# Substitutions in a minibinder against RsfS

The target was RsfS, the ribosomal silencing factor, from Actinomycetota, and the starting design was a 64-residue minibinder.

Target sequence: MNARGARALDAREHALLAAEAASDKKAVDLIAMNVADQLVVTDYFVIATGTSDRHVATIAEAVERRMRDAGVHCIGREGEREARWILLDFGDVVMHVFQPAEREFYRLDKLWNDAERLALPEEIASPETAGAGAGAPDGE

Starting design: MRLSLREFLILIKIAEAIRDGDEERAEELLREAPNPYDVLYYAGEMAEVQGSEELREFVRRYLR

In silico complex, binder last:
Amino acid sequence: MNARGARALDAREHALLAAEAASDKKAVDLIAMNVADQLVVTDYFVIATGTSDRHVATIAEAVERRMRDAGVHCIGREGEREARWILLDFGDVVMHVFQPAEREFYRLDKLWNDAERLALPEEIASPETAGAGAGAPDGE
Amino acid sequence: MRLSLREFLILIKIAEAIRDGDEERAEELLREAPNPYDVLYYAGEMAEVQGSEELREFVRRYLR
């Protein structure tokens, strides 16, 4: 019955599940990037922003729980104590949850600007911020 | 040229140490890297993205 392990769900499906869990907790600036050309084991980074240490922790907790319910176990984690940047390693997917200052300092999306972005459904990517949020089209 | 996740984390912590003015910590982190040249390559890329002259100088000092 359970012969459908992690291989049956591809890395893209795992990334979408992580993004959905983060979106359910109102993460902002949510993106997913194919990083297989830059990292040897990881296929996707999913990157989200929480607005406080508590929000970052809440997002990370929700992602880990949702992935576990789908049979994808977290095999490494970093940064939970300070919750400025929490990293959850799921093997083929790595979840990053940043506070805004840390998101801007590391700029992972710019570092690997050539990485293909996974298209996220609009209701996941920006449920309230389509054109109005922190990535605002107004100030540019 | 690909990083392991561990090397990626070392890269990130080096950038943080340099931001904080702690070059000694950055050097310690580099010594922990399984392949320091790969870490330095991406640290150079990160220096350009951040506009960090300090990180660029660190990379030049340790990349031959």
């Amino acid at each position: 019955m359970n012969a459908r392990g992690a291989r049956a769900l591809d890395a893209r499906e795992h990334a979408l599940l992580a993004a959905e869990a983060a979106s359910d907790k109102k993460a902002v600036d949510l993106i997913a990037m194919n990083v297989a050309d830059q990292l040897v084991v990881t296929d996707y980074f999913v990157i989200a922003t929480g607005t406080s240490d508590r929000h970052v922790a809440t997002i990370a907790e929700a992602v880990e729980r949702r992935m576990r319910d789908a049979g994808v176990h977290c095999i490494g984690r970093e940064g939970e104590r300070e919750a400025r940047w929490i990293l959850l390693d799921f093997g083929d997917v790595v979840m990053h949850v940043f506070q805004p200052a840390e998101r801007e300092f590391y700029r992972l999306d710019k570092l690997w600007n050539d990485a293909e972005r996974l298209a996220l459904p609009e209701e996941i990517a920006s449920p309230e911020t389509a054109g109005a949020g922190a990535g605002a089209p107004d100030g540019e | 040229m690909r990083l392991s996740l561990r090397e990626f984390l070392i890269l990130i912590k080096i950038a943080e140490a340099i931001r904080d003015g702690d070059e000694e910590r950055a050097e310690e982190l580099l010594r922990e890297a399984p392949n320091p040249y790969d870490v330095l390559y991406y640290a150079g890329e990160m220096a350009e993205v951040q506009g960090s002259e300090e990180l660029r100088e660190f990379v030049r000092r340790y990349l031959r």

All structures and binding effects described here were computed, and none was measured in a laboratory.

The binder's N-terminal loop lay along the target loop from A36 to V40. Its first helix crossed the target's strands, including F45, W85 and H96, and reached the helical residues F105 and Y106. Its third helix met the target stretch from F105 to W112. Each variant was made from the best design so far, called the baseline, and compared with it.

## 1. L3F

Binder L3, in the N-terminal loop, formed backbone-to-backbone hydrogen bonds with target Q38 and V40. L3F was predicted to be detrimental to binding, and the baseline stayed.

The phenylalanine rested against target L39 and kept the V40 bond but lost the one to Q38. The ring may have been awkward to accommodate beside the paired backbones.

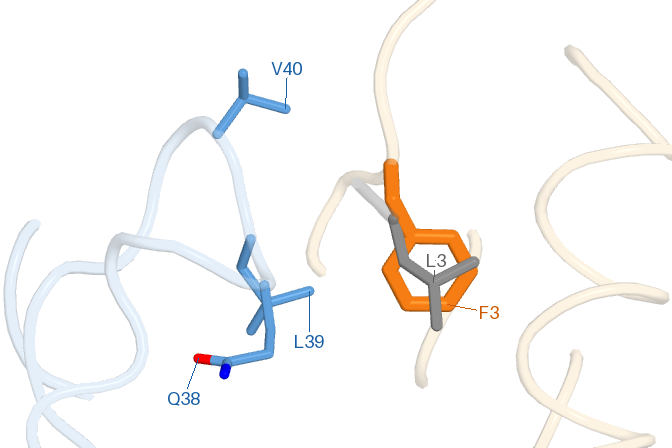
Binder L3F near target Q38, L39 and V40, with the old side chain gray, the new one orange and target residues blue. In every panel, a dashed line is a polar contact in that particular model; the description keeps to bonds found in a majority of the models.

## 2. L5H

Binder L5, in the first helix, sat against the target strand residues D89 and V94. With L5H, predicted binding came out far weaker than for the baseline, which was kept.

The variant could not be placed reliably on the target. A polar ring was probably a poor replacement for an aliphatic side chain next to a valine.

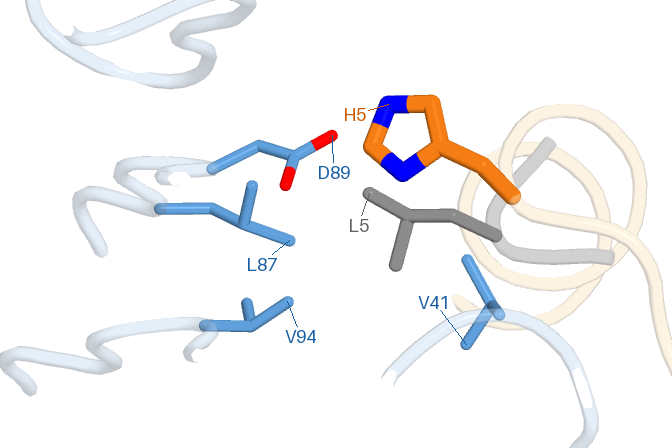
Binder L5H with target V41, L87, D89 and V94.

## 3. E16R

Binder E16, in the first helix, only grazed target F105 and Y106. The modeled complex suggested that E16R loosened binding, so it was dropped.

Arginine made equally marginal contact with the two rings. The contacts did not explain the cost of this charge reversal.

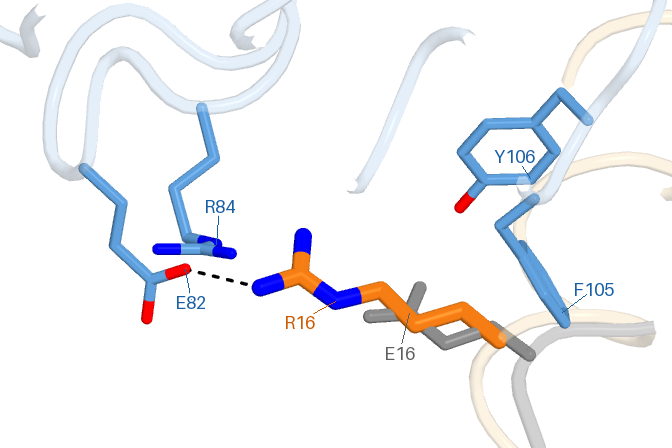
Binder E16R with target E82, R84, F105 and Y106.

## 4. I12Y/E16F/E45V

Binder I12, in the first helix, contacted target W85 and Y106. Binder E16 skimmed target F105 and Y106, and binder E45, in the third helix, hardly reached target L111. Relative to the baseline, I12Y/E16F/E45V greatly weakened the predicted association and was discarded.

No dependable binding arrangement emerged. The new rings may have crowded an already aromatic patch, but no single substitution could be blamed.

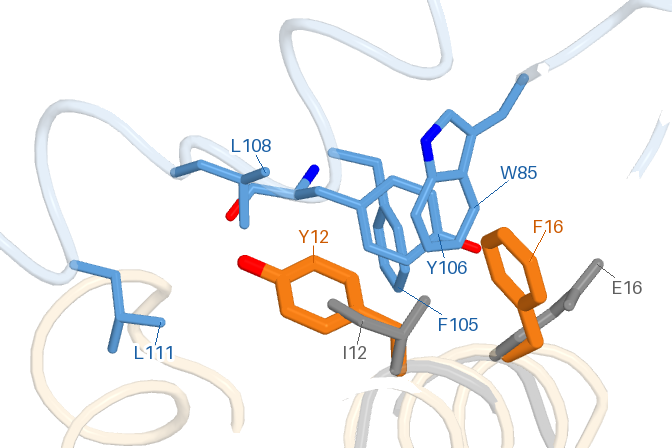
Binder I12Y and E16F, laid onto the earlier design's pose, with target W85, F105, Y106 and L108.

## 5. I12L

Binder I12 lay against the rings of target W85 and Y106. When leucine alone was substituted, predicted binding improved, and I12L became the baseline.

L12 kept both contacts and also reached target L108. Leucine branches farther from the backbone than isoleucine, which probably let it settle better into this hydrophobic site.

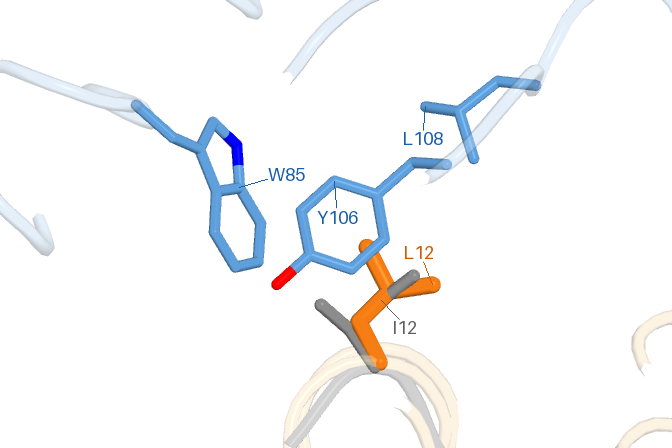
Binder I12L with target W85, Y106 and L108.

## 6. L5A

Binder L5 touched target D89 and V94. For predicted binding, L5A was strongly detrimental, and the baseline stood.

As with histidine, the binder's position on the target became uncertain. Alanine is nonpolar and favors helices, so the result suggested that this site also needed hydrophobic bulk.

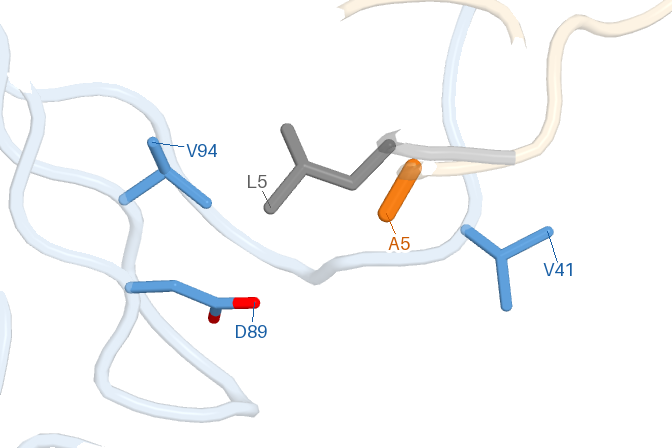
Binder L5A with target V41, D89 and V94.

## 7. F8L

In the baseline, F8 of the binder's first helix nestled among target L39, F45, H96, L108 and W112. With F8L, computed binding came out weaker, and phenylalanine stayed.

Leucine retained only target F45 and W112. Although hydrophobic, it seemed too small to span the pocket.

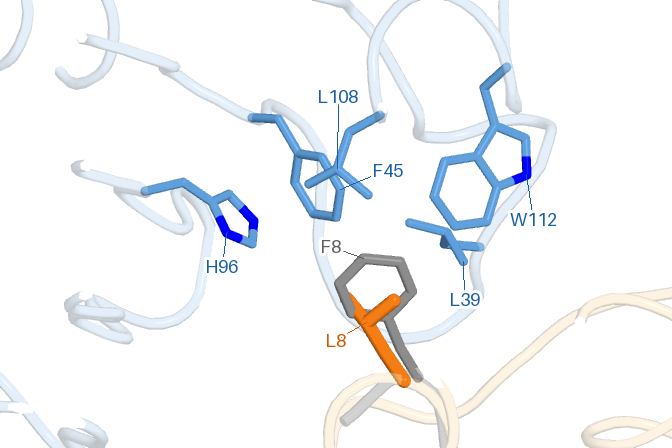
Binder F8L with target L39, F45, H96, L108 and W112.

## 8. F8W

F8W put a larger ring where binder F8 met target L39, F45, H96, L108 and W112. The model suggested that this loosened binding greatly, and it was not kept.

Tryptophan touched target F45, L108, L111 and W112 and hydrogen-bonded to H96, while binder L12 gained a backbone hydrogen bond to target Y106. However, binder R2 lost target L39, and binder L12 lost target L108. The oversized ring may have displaced its neighbors, at a cost the new bonds could not repay.

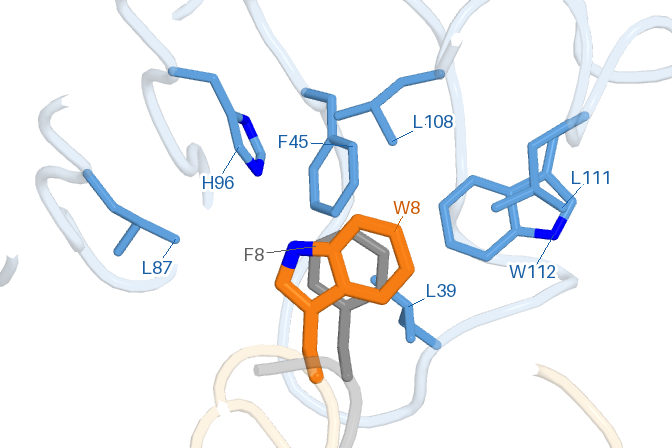
Binder F8W with target F45, H96, L108, L111 and W112.

## 9. L3F with leucine at position 12

Binder L3 paired through its backbone with target Q38 and V40, and L3F was now tried on the baseline carrying I12L. It sharply weakened the predicted association and was set aside.

This time both backbone bonds survived, and the ring again met target L39. Elsewhere, binder F8 lost target H96 and binder Y42 lost target W112. A lost Q38 bond therefore could not explain both L3F results. More likely, the extra bulk disturbed how the binder sat.

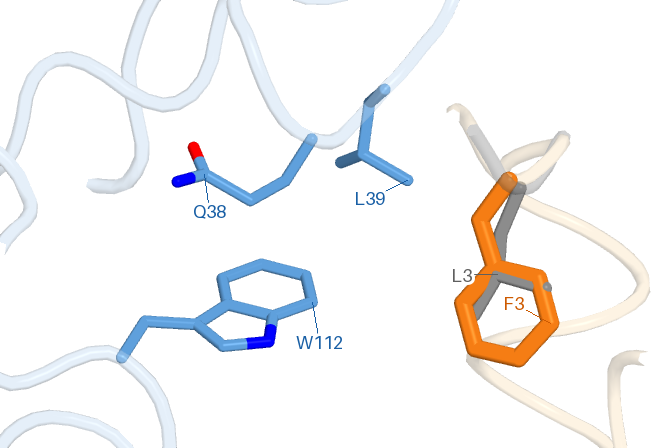
Binder L3F with target Q38, L39 and W112.

## 10. L12M

Binder L12 contacted target W85, Y106 and L108. With methionine in its place, predicted binding improved, and L12M became the baseline.

M12 touched the same residues, so the contacts alone did not account for the gain. Its flexible, unbranched chain may have fitted between the rings more comfortably than leucine or isoleucine.

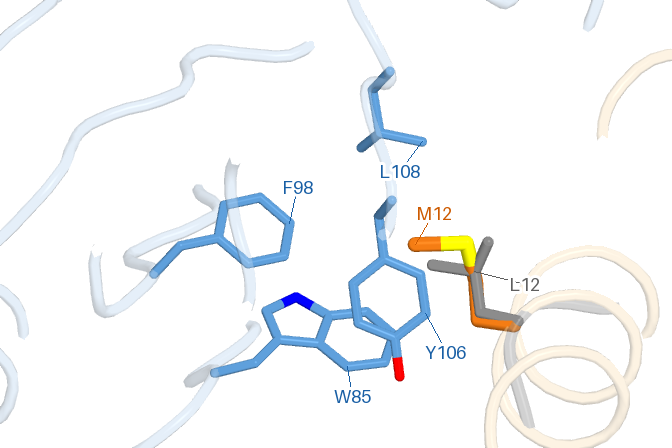
Binder L12M with target W85, F98, Y106 and L108.

## 11. F8I

Binder F8 now lay against target F45, H96, L108 and W112. F8I was predicted to be highly detrimental to binding, leaving the baseline unchanged.

Isoleucine reached only target L39 and W112, and binder R2 lost its hydrogen bond to the backbone of target A36. Together with leucine and tryptophan, this pointed to a pocket closely matched to the size and flat shape of a phenyl ring.

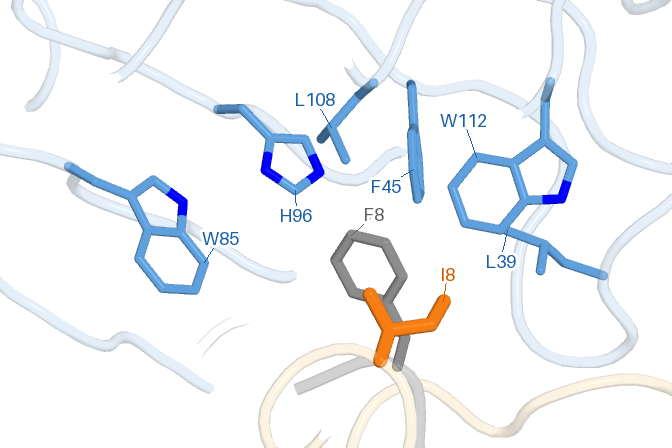
Binder F8I with target L39, F45, H96, L108 and W112.

## 12. V49I

Binder V49, in the third helix, leaned on target R107 and K110. With V49I, predicted binding came out about equal to that of the baseline, which was retained.

Isoleucine added target L111, and binder M46 gained contact with target Y106. There was apparently room for another carbon, but little reward for it.

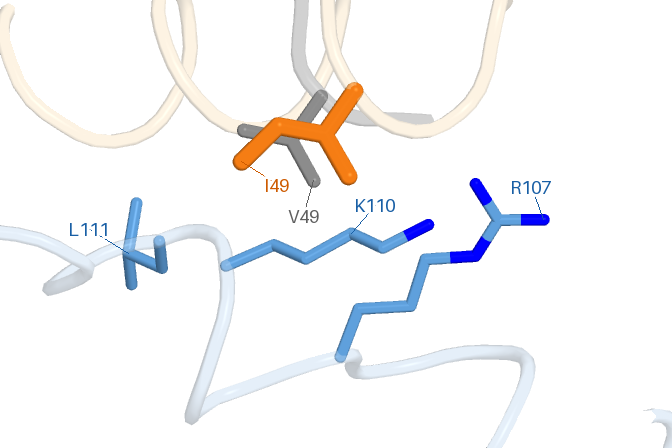
Binder V49I with target R107, K110 and L111.

## 13. R19Q

Binder R19, in the first helix, lay against target F105. The modeled complex suggested that R19Q left binding essentially unchanged, so arginine stayed.

Glutamine also touched F105. Either side chain could presumably cover the ring, with no evident need for a positive charge.

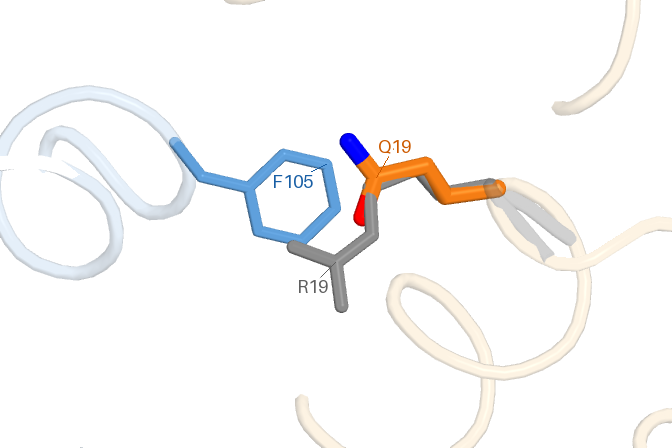
Binder R19Q with target F105.

## 14. L5I/L9V/E16P

Along the binder's first helix, L5 touched target D89 and V94, L9 touched target E78, W85 and L87, and E16 brushed target F105 and Y106. Relative to the baseline, L5I/L9V/E16P strengthened the predicted association, and all three substitutions were carried forward.

I5 kept only target V94 and V9 only target E78, while P16 made fuller contact with target F105 and Y106. Binder F8 gained target L87, and binder M12 formed a backbone hydrogen bond to target Y106. Proline usually strains a helix, but here it offered a compact nonpolar surface to the aromatic rings. The helix may have settled differently, although credit could not be assigned to any one substitution.

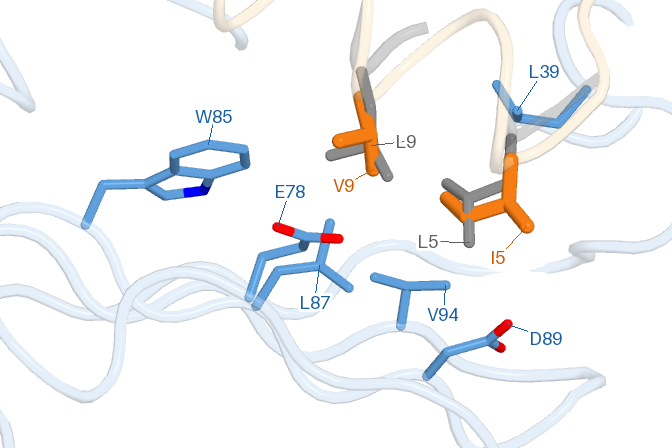
Binder L5I and L9V with target E78, W85, L87, D89 and V94.

## 15. R2K

Binder R2, in the N-terminal loop, hydrogen-bonded to the backbone of target A36 and ran along D37, Q38, L39 and V40. When lysine replaced it, predicted binding held, and the baseline was kept.

K2 reproduced all these contacts, suggesting that arginine's guanidinium group was not specifically needed.

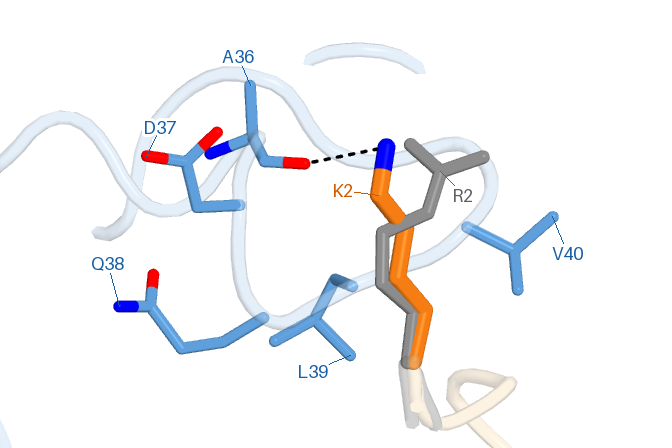
Binder R2K with target A36, D37, Q38, L39 and V40.

## 16. V49I with L5I/L9V/E16P present

In this baseline, binder V49 touched target L111 as well as R107 and K110. V49I was predicted to be neutral for binding and was not adopted.

Isoleucine kept those contacts and added a backbone hydrogen bond to target R107. As before, an added contact brought no clear predicted benefit, so the two branched side chains appeared interchangeable.

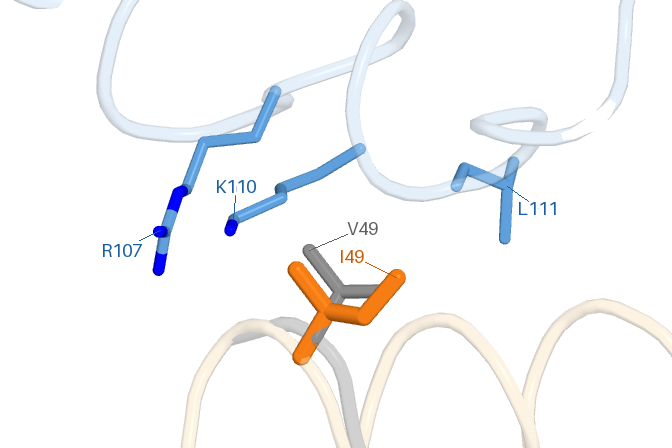
Binder V49I beside target R107, K110 and L111.

## 17. R2L

Binder R2 bonded to the backbone of target A36 and lay along target D37 through V40. With R2L, computed binding came out about level with the baseline, which remained in place.

Leucine lost the hydrogen bond but still covered target D37 through V40, and binder V49 gained a backbone hydrogen bond to target R107. Since arginine, lysine and leucine all served, contact along the loop probably mattered more than charge.

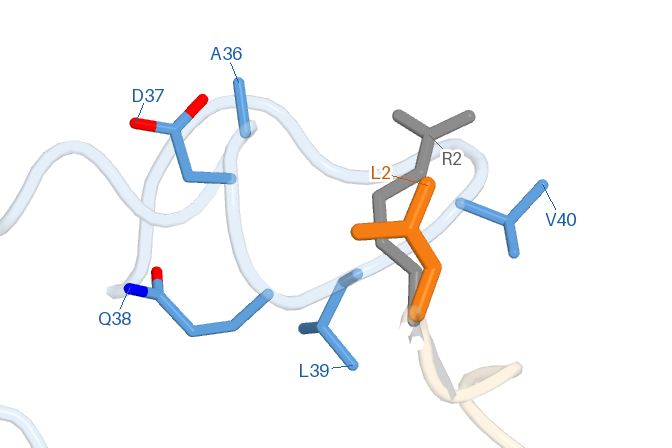
Binder R2L with target A36, D37, Q38, L39 and V40.

## 18. M12K

Binder M12 sat among target W85, F98, Y106 and L108, with a backbone hydrogen bond to Y106. The model suggested that M12K loosened binding greatly, so methionine stayed.

Lysine kept the Y106 bond and the W85 contact and hydrogen-bonded to the W85 backbone, but it no longer lay against target F98, Y106 or L108. Binder F8 gained target W85, while binder R2 lost target D37, Q38 and L39. Lysine is long and flexible like methionine, so its charge was the likely problem in this hydrophobic site.

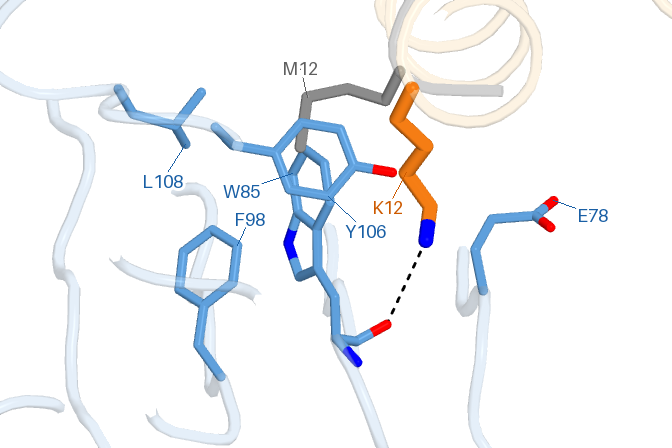
Binder M12K with target E78, W85, F98, Y106 and L108.

## The best design and what RsfS wants from a binder

The best design carried L5I/L9V/I12M/E16P relative to the start. It was predicted to bind far better, and its interface was modeled with confidence.

Final design: MRLSIREFVILMKIAPAIRDGDEERAEELLREAPNPYDVLYYAGEMAEVQGSEELREFVRRYLR

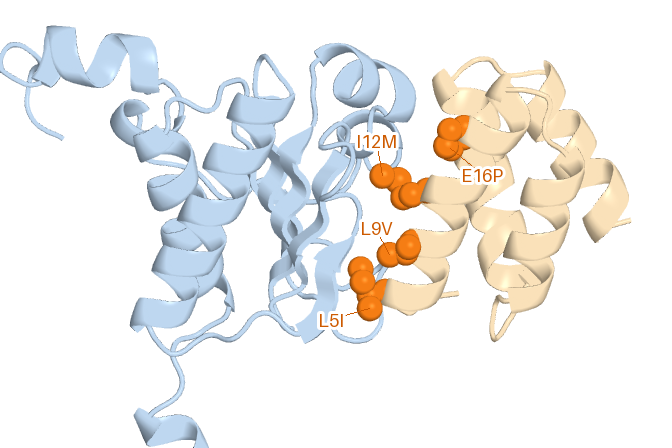
The whole final complex, with the target pale blue, the binder pale orange and side chains that differ from the start as orange spheres.

The predictions favored a hydrophobic center carried by the binder's first helix. Position 8 did best with phenylalanine, set among target F45, L87, H96, L108 and W112. Position 12 preferred a flexible nonpolar chain against target W85, F98, Y106 and L108, with methionine ahead of leucine and leucine ahead of isoleucine. Position 5 appeared to need a sizable aliphatic residue against target V94. Isoleucine there, valine at 9 and proline at 16 were supported only as a set.

Around this center, the models favored keeping binder L3, whose backbone paired with target Q38 and V40. Binder positions 2, 19 and 49 tolerated the replacements tried, with no predicted gain. The salt bridge from binder K13 to target E78 persisted, as did contacts from binder A15, Y42, M46 and Q50, but these positions were never varied.

The predictions argued against phenylalanine at binder position 3, alanine or histidine at 5, smaller or larger side chains at 8, lysine at 12 and arginine at 16. They also disfavored I12Y/E16F/E45V as a group. Overall, they favored a close nonpolar fit at the center, and new hydrogen bonds did not make up for disturbing it.